The target was a bacterial ASCH domain-containing protein, and the binder was a nanobody (VHH), numbered here sequentially along its chain. All structures and binding outcomes were computer predictions, not measurements.

Target sequence: MKALSVVTHAGELICSGKKTLEIRRWLPEEIPLIDLAIVQNQHRLSMERPTDEEGMVVAVVDVCCVREWDREDAESACSQWDSGWYAWELENIRVVRGKFKAPAKRRIYSIDIDYETLSFTEHYQKK

Starting nanobody: QVQLVESGGGLVQPGRSLRLSCAASGYIFRVASMAWYRQAPGKQRELVASIGSRGSTDYADSVKGRFTISRDNGKNTVYLQMNSLKPEDTAVYYCNVGGGTYWGQGTQVTVSS

Backbone model:
């Protein structure tokens, strides 16, 4: 599967259905990103610390649209608005049952997880 | 606000051609896959063609060799060139952002002898 790491609070907000926009200063090479694993990290990733081995797989999402972040989006992003950022629309949010440890890495990366082995407790669908 | 506006539909005789356009705005078009779907009365909406951000294409078997999807990232527009039209191509054609929830209003294509 492909994966994207998020900070702990962002992962919790995605799993509750409150956060439906992920905010980044960079664009994916191509959308859609289907069955994108959300890996919640314990510490901020950087060039100096590019991996968190204590990451947690918390959700699976689809990203079918990326747009410029608008001020009206602050609630859906669960963040204070600032210009020059992109909003990645999170769709088909599936909360993982029995969340488990996996490495969190920067950007979009490959993770050794079979989608068919996952089960889900919650499913948030955009109408 | 994401907007998709289709145009170029009409009534044509079998064997003729039409070119559909979809003007897009409100999102980062250059990274998005785009698709054309169609829906005939009483049928489910079906994928016709898709195009990736780098120009890779895919087609339904029923339209291969007759239809060509293309994109112009400078104009935020996706096209569907429909050649050798058949009565079974009669449908409302919809533009879609990468299989997501954003759709245009559709443009009617009617192929009738």

The starting design lay across a target loop spanning Leu27 to Pro32 and the neighbouring strands. In CDR1, Tyr27 packed on target Cys65 and Ile28 on target Leu27, Val66, Arg67 and Tyr86, while Val31 and Ser33 made backbone hydrogen bonds with target Ile31. In CDR2, Ser53 hydrogen-bonded to target Glu30 and Arg54 formed a salt bridge with target Glu29. In CDR3, Tyr102 reached target Cys65, Glu89 and Lys126.

Each variant was made from the working design, the best so far, and its substitutions were dropped unless it improved on that design.

## Variant 1: Ile28Met/Ser33Tyr

Both sites were in CDR1, where Ile28 had packed on target Leu27, Val66, Arg67 and Tyr86, and Ser33 had hydrogen-bonded to target Glu30 and Ile31. The variant was predicted to bind far worse. The pose shifted: Met28 retained only target Leu27, Tyr33 found no stable partner, and binder Tyr27 left target Cys65. Either substitution could have disturbed the loop's backbone pairing.

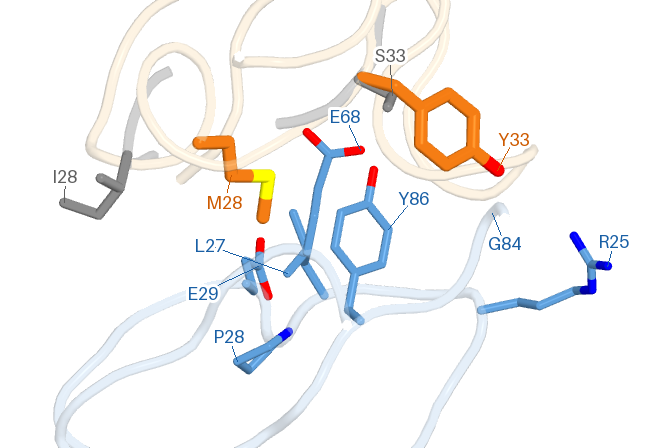
Ile28Met/Ser33Tyr near target Leu27, Glu29 and Tyr86, with the old binder laid onto the new pose, old side chains gray, new ones orange and target residues blue. Only one of the repeated predictions is pictured each time, with dashes for its possible hydrogen bonds; the text goes by what most predictions agree on, which may be fewer bonds.

## Variant 2: Ile28Tyr/Gly100Arg

Ile28 had sat against target Leu27, Val66, Arg67 and Tyr86, whereas Gly100 in CDR3 had only brushed target Cys64 and Glu91. Predicted binding fell far behind that of the working design. Tyr28 kept the old contacts and added target Glu68, while Arg100 made no lasting contact. The contacts did not explain the drop.

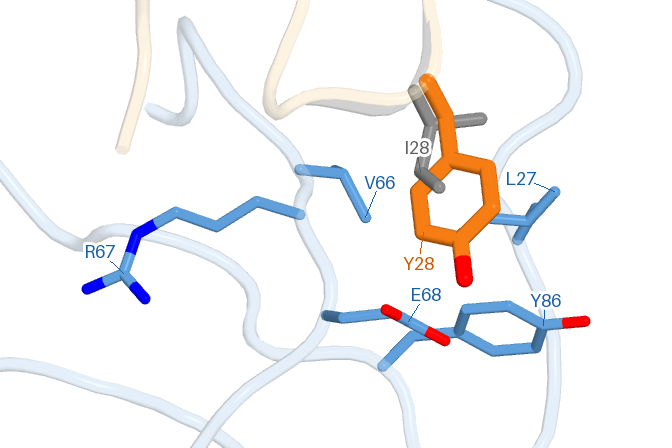
Ile28Tyr with target Leu27, Val66, Arg67, Glu68 and Tyr86.

## Variant 3: Arg30Trp/Gly100Leu

Arg30 in CDR1 had grazed target Leu27, and Gly100 had grazed target Cys64 and Glu91. The computed consequence was greatly weakened binding. Trp30 packed on target Leu27, but Leu100 engaged nothing steadily, and binder Tyr27 and Tyr102 lost their packing on target Cys65 and Glu89, respectively. Added bulk at either site may have displaced those tyrosines.

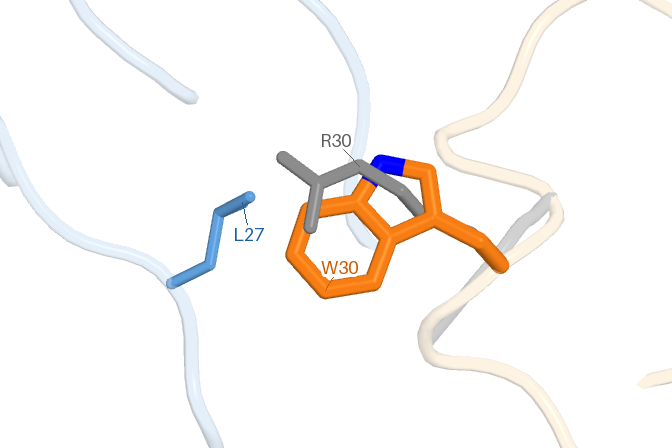
Arg30Trp beside target Leu27.

## Variant 4: Ser53Phe

Ser53 in CDR2 had both packed against and hydrogen-bonded to target Glu30. The substitution decreased predicted affinity. Phe53 still packed there but made no hydrogen bond. A large aromatic ring probably fitted this acidic stretch too poorly to compensate for the lost hydroxyl.

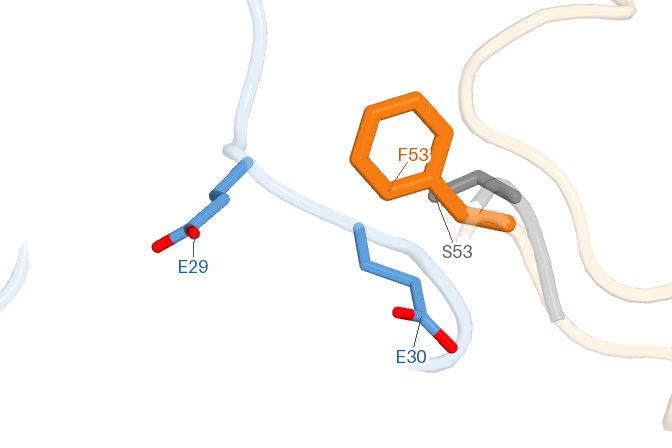
Ser53Phe with target Glu29 and Glu30.

## Variant 5: Ile28Leu/Val31Met

In CDR1, Ile28 and Val31 had both packed on target Leu27, pairing their backbones with target Val66 and Ile31, respectively. The modelled complex seemed far more loosely bound, and no reliable pose emerged. Both substitutions removed a beta-branched side chain, so shape may have mattered beyond hydrophobicity, though their separate effects were unknown.

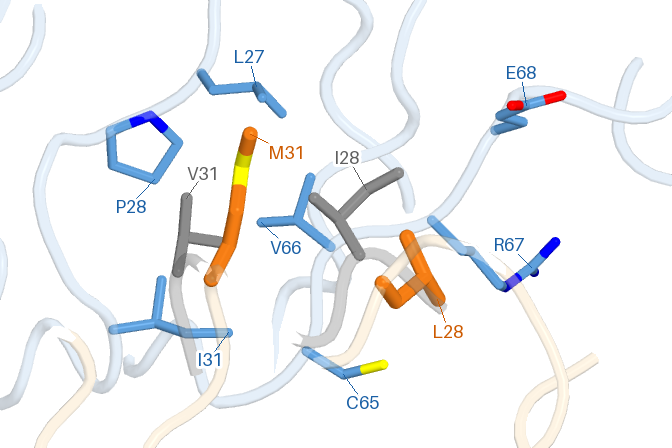
Ile28Leu/Val31Met laid onto the earlier pose, near target Leu27, Ile31, Val66 and Arg67.

## Variant 6: Tyr27Gln

Tyr27 in CDR1 had rested on target Cys65. The Tyr27Gln variant was expected to bind far worse, and it could not be placed with confidence. This single change suggested that the ring's broad face gave support that a flexible, polar amide could not.

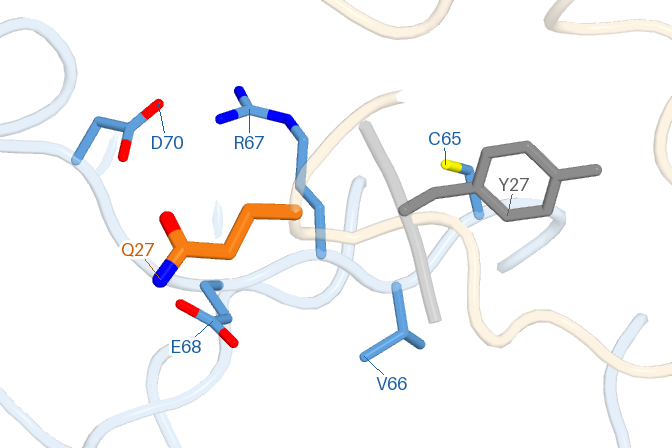
Tyr27Gln laid onto the earlier pose, near target Cys65, Val66 and Arg67.

## Variant 7: Gly100Ser

Gly100 in CDR3 had made only marginal contact with target Cys64 and Glu91. Predicted binding surpassed that of the working design, and Ser100 was carried forward. Serine touched the same residues just as lightly, leaving the gain unexplained by contacts. It may have steadied a glycine-rich loop while adding little bulk.

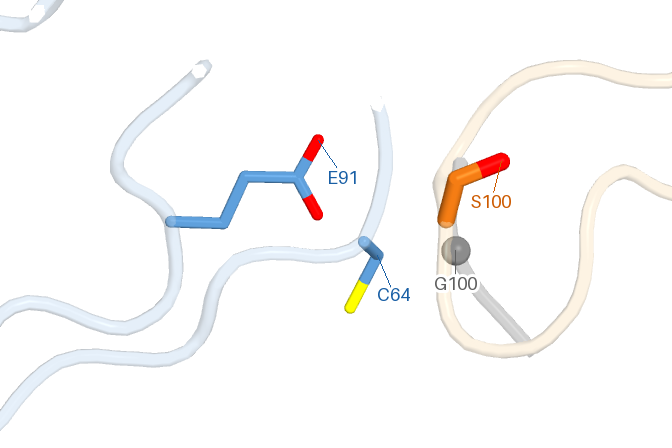
Gly100Ser with target Cys64 and Glu91.

## Variant 8: Gly98Leu/Ser100Tyr

Within CDR3, Gly98 had skimmed target Pro32 and Cys64, and Ser100 target Cys64 and Glu91. The pair weakened modelled binding. Leu98 hardly reached target Pro32, while Tyr100 packed on target Cys64. Binder Ser33 and Ser53 gained hydrogen bonds, but both Tyr27 and Tyr102 came off target Cys65, and Tyr102 lost its hydrogen bond to target Glu89. Those losses probably outweighed the gains.

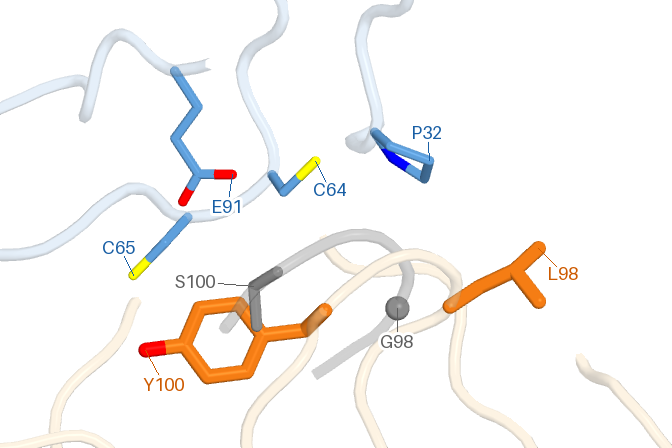
Gly98Leu/Ser100Tyr with target Pro32, Cys64, Cys65 and Glu91.

## Variant 9: Gly26Pro/Ala32Val

In CDR1, Gly26 had lightly touched target Arg67 and Ala32 had packed on target Ile31. Together the substitutions lowered computed affinity. Val32 kept that packing, but Pro26 had no steady contact. Binder Val2 reached target Cys65, while Tyr102 lost both that residue and its hydrogen bond to target Glu89. Proline's rigidity or valine's extra width may have reseated the binder.

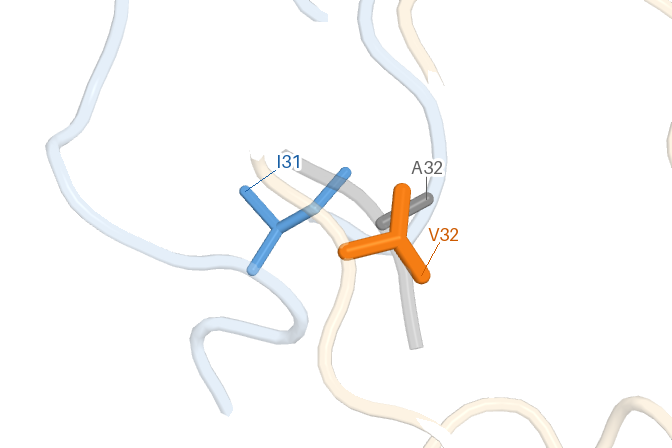
Ala32Val beside target Ile31.

## Variant 10: Tyr102Ser

Tyr102 in CDR3 had packed on target Cys65 and Glu89 and hydrogen-bonded to target Glu89 and Lys126. With Tyr102Ser, the predicted complex seemed more loosely bound. Ser102 held none of these contacts, and binder Tyr27 also slipped off target Cys65. Serine retained a hydroxyl but apparently lacked the reach and packing surface of the ring.

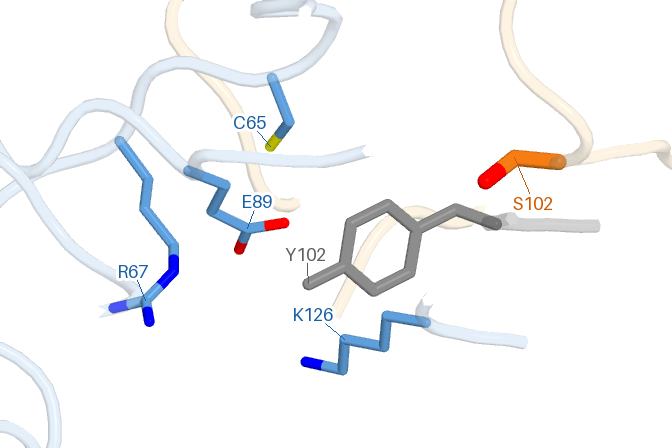
Tyr102Ser with target Cys65, Arg67, Glu89 and Lys126.

## Variant 11: Gly98Phe/Thr101Trp

In CDR3, Gly98 had been at the edge of target Pro32 and Cys64, and Thr101 at the edge of target Lys126. The variant was predicted to bind about as well as the working design and was not kept. Phe98 remained peripheral, while Trp101 hydrogen-bonded to target Glu91 and packed on target Lys126. There seemed to be room for both rings, but no net benefit.

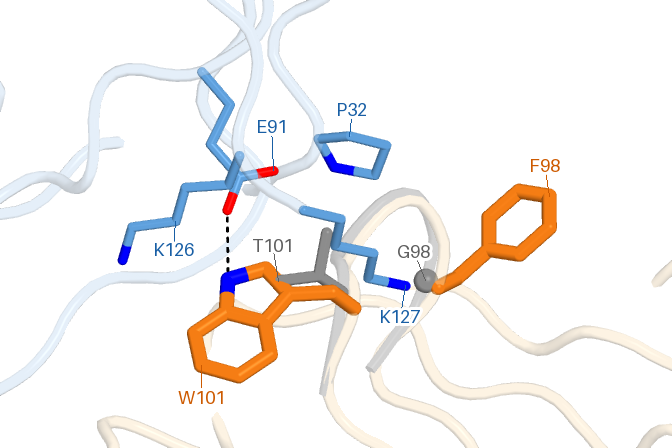
Gly98Phe/Thr101Trp with target Pro32, Glu91, Lys126 and Lys127.

## Variant 12: Ile28Ser/Ser53Tyr

Ile28 in CDR1 had packed among target Leu27, Val66, Arg67 and Tyr86, and Ser53 in CDR2 had hydrogen-bonded to target Glu30. Computed binding trailed that of the working design by a wide margin, with no trustworthy pose. Both changes were plausible causes: serine offered little nonpolar surface, and tyrosine resembled the phenylalanine already disfavored at position 53.

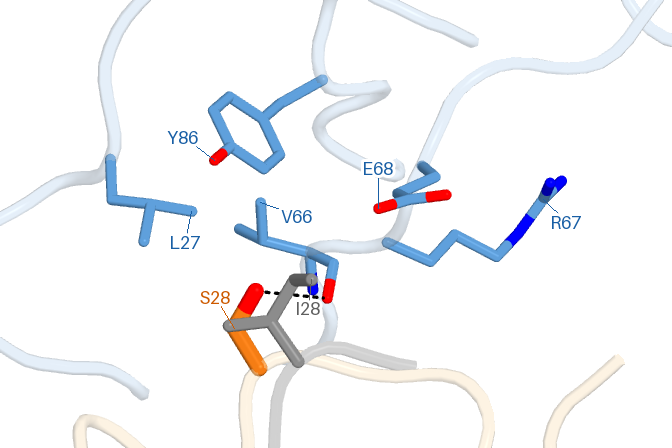
Ile28Ser with target Leu27, Val66, Arg67, Glu68 and Tyr86.

## Variant 13: Gly99Ile

Gly99 in CDR3 had scarcely met target Cys64 and Glu91. The substitution left predicted binding about the same and was not adopted. Ile99 packed on target Pro32, Ile34 and Cys64, and binder Ser100 settled onto target Cys64. This nonpolar patch evidently accepted a larger side chain, but the contacts did not show why no gain followed.

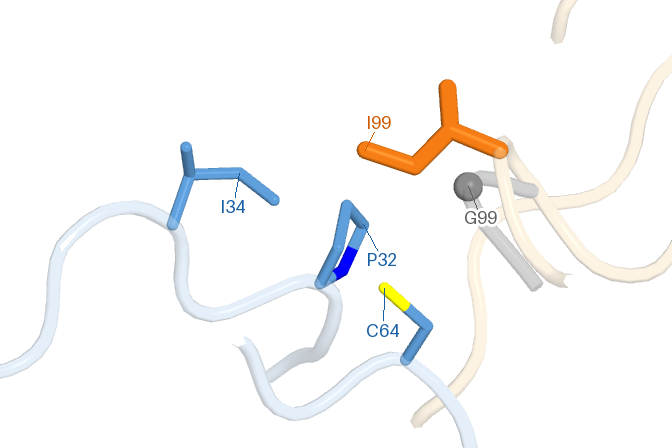
Gly99Ile with target Pro32, Ile34 and Cys64.

## Variant 14: Gly26Ala/Ser100Arg

Gly26 in CDR1 had brushed target Arg67, and Ser100 in CDR3 target Cys64 and Glu91. The pair reduced expected affinity. Ala26 stayed marginal, Arg100 packed on target Cys64, and binder Thr101 hydrogen-bonded to target Glu91. However, binder Val31 and Ser33 each lost a contact with target Ile31, and Tyr102 stopped packing on target Glu89. The new contacts may have come at the expense of more useful ones.

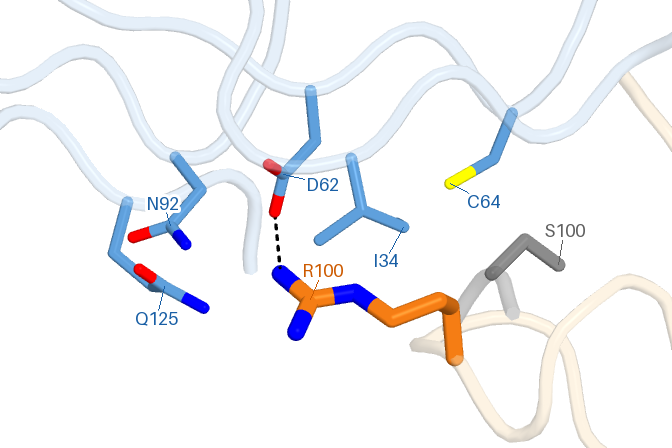
Ser100Arg near target Ile34, Asp62 and Cys64, with the old binder laid onto the new pose.

## Variant 15: Ser33Gln/Ser53Ile

Ser33 in CDR1 had hydrogen-bonded to the backbone of target Ile31, and Ser53 in CDR2 had packed on and hydrogen-bonded to target Glu30. The modelled complex seemed more tightly bound, and both substitutions entered the working design.

Gln33 kept the backbone pairing with target Ile31 and added packing on target Pro32. Ile53 kept the packing and backbone hydrogen bond at target Glu30, and binder Ser100 now packed on target Cys64. Closer packing may have repaid the lost serine hydroxyl bonds, although neither substitution was tested alone.

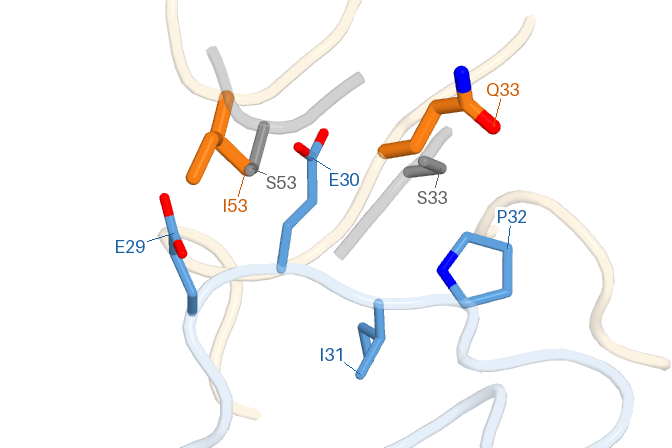
Ser33Gln/Ser53Ile with target Glu29, Glu30, Ile31 and Pro32.

## Variant 16: Arg30Leu/Ser100Glu

Arg30 in CDR1 had grazed target Leu27 and Tyr86, while Ser100 in CDR3 had packed on target Cys64. The variant was predicted to bind far worse and yielded no dependable pose. Removing a positive charge and adding a negative one may have been costly against this glutamate-rich surface, particularly near target Glu91.

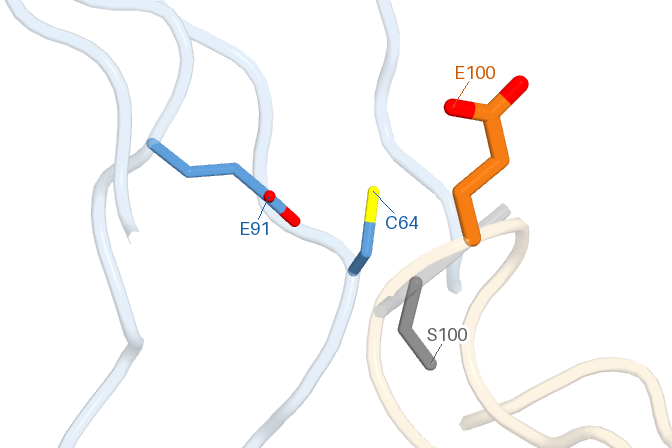
Ser100Glu laid onto the earlier pose, near target Cys64 and Glu91.

## Variant 17: Gly98Tyr/Gly99Arg

These CDR3 glycines had made only slight contact, Gly98 with target Pro32 and Cys64 and Gly99 with target Cys64. Predicted binding exceeded that of the working design, and both substitutions were kept.

Tyr98 packed on target Pro32, and Arg99 on target Pro32 and Ile34. Aromatic rings often sit well against proline, and arginine's long stem can cover nonpolar surface. Since Phe98 and Ile99 had appeared in neutral variants, filling space was probably not the whole explanation. Positive charge may have helped, though Arg99 formed no salt bridge.

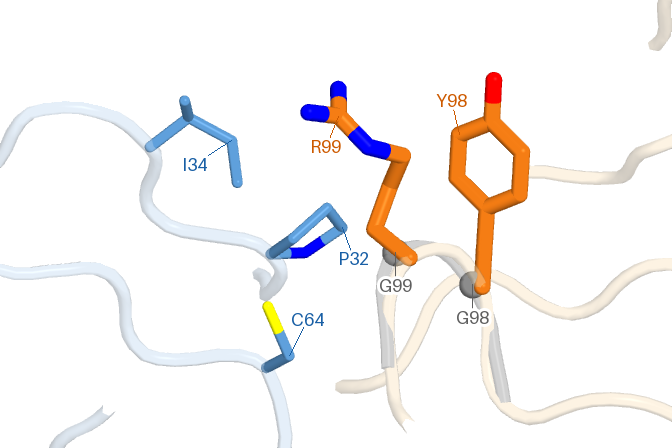
Gly98Tyr/Gly99Arg with target Pro32, Ile34 and Cys64.

## Variant 18: Gly26Glu

Gly26 in CDR1 had only just reached target Arg67. The computed consequence of Gly26Glu was much weaker binding. Glu26 made no steady contact, and binder Tyr27 moved from target Cys65 to target Arg67, Glu68 and Tyr86. Binder Ile28 lost its packing on target Leu27 and its backbone bond with target Val66. Glycine probably permitted a loop shape that held these neighbours in place.

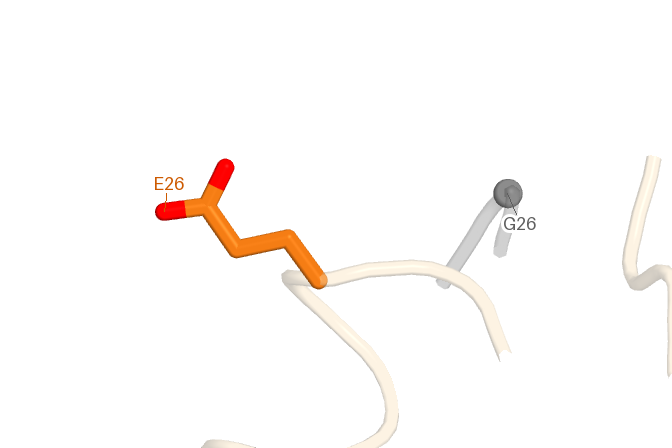
Gly26Glu, with the old binder laid onto the new pose and no target residue near enough to be drawn.

## The final design

The best design overall was variant 17, carrying Ser33Gln/Ser53Ile/Gly98Tyr/Gly99Arg/Gly100Ser. It was predicted to bind far better than the starting design, with a confidently modelled interface.

Final nanobody: QVQLVESGGGLVQPGRSLRLSCAASGYIFRVAQMAWYRQAPGKQRELVASIGIRGSTDYADSVKGRFTISRDNGKNTVYLQMNSLKPEDTAVYYCNVYRSTYWGQGTQVTVSS

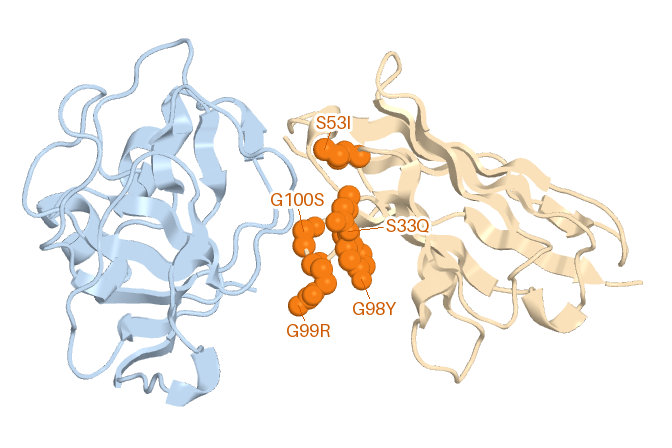
The whole final complex, with the target pale blue, the binder pale orange and side chains that differ from the start as orange spheres.

The predictions favored preserving the start of CDR1: a flexible Gly26, an aromatic Tyr27 on target Cys65, and a branched, nonpolar Ile28 among target Leu27, Val66, Arg67 and Tyr86. Binder positions 31 to 33 needed to hold target Ile31 through packing and backbone pairing. In CDR3, Tyr102 supplied a ring for target Cys65 and a hydroxyl for target Glu89.

At the acidic loop, the favored arrangement placed binder Gln33 and Ile53 against target Glu30, with Arg54 forming salt bridges to target Glu29 and Glu30. The patch at target Pro32 and Ile34 was best served by the binder's Tyr98 and Arg99 together, with a small Ser100 against target Cys64.

The predictions argued against replacing binder Gly26, Tyr27, Ile28 or Tyr102, and against aromatic rings at binder positions 33 and 53 or large or charged residues at 100. Much of that evidence came from paired substitutions, with single changes supporting it at positions 26, 27, 53 and 102. Extra contacts were not enough, and were best avoided when they came with the loss of the tyrosine packing on target Cys65 or the backbone pairing of CDR1.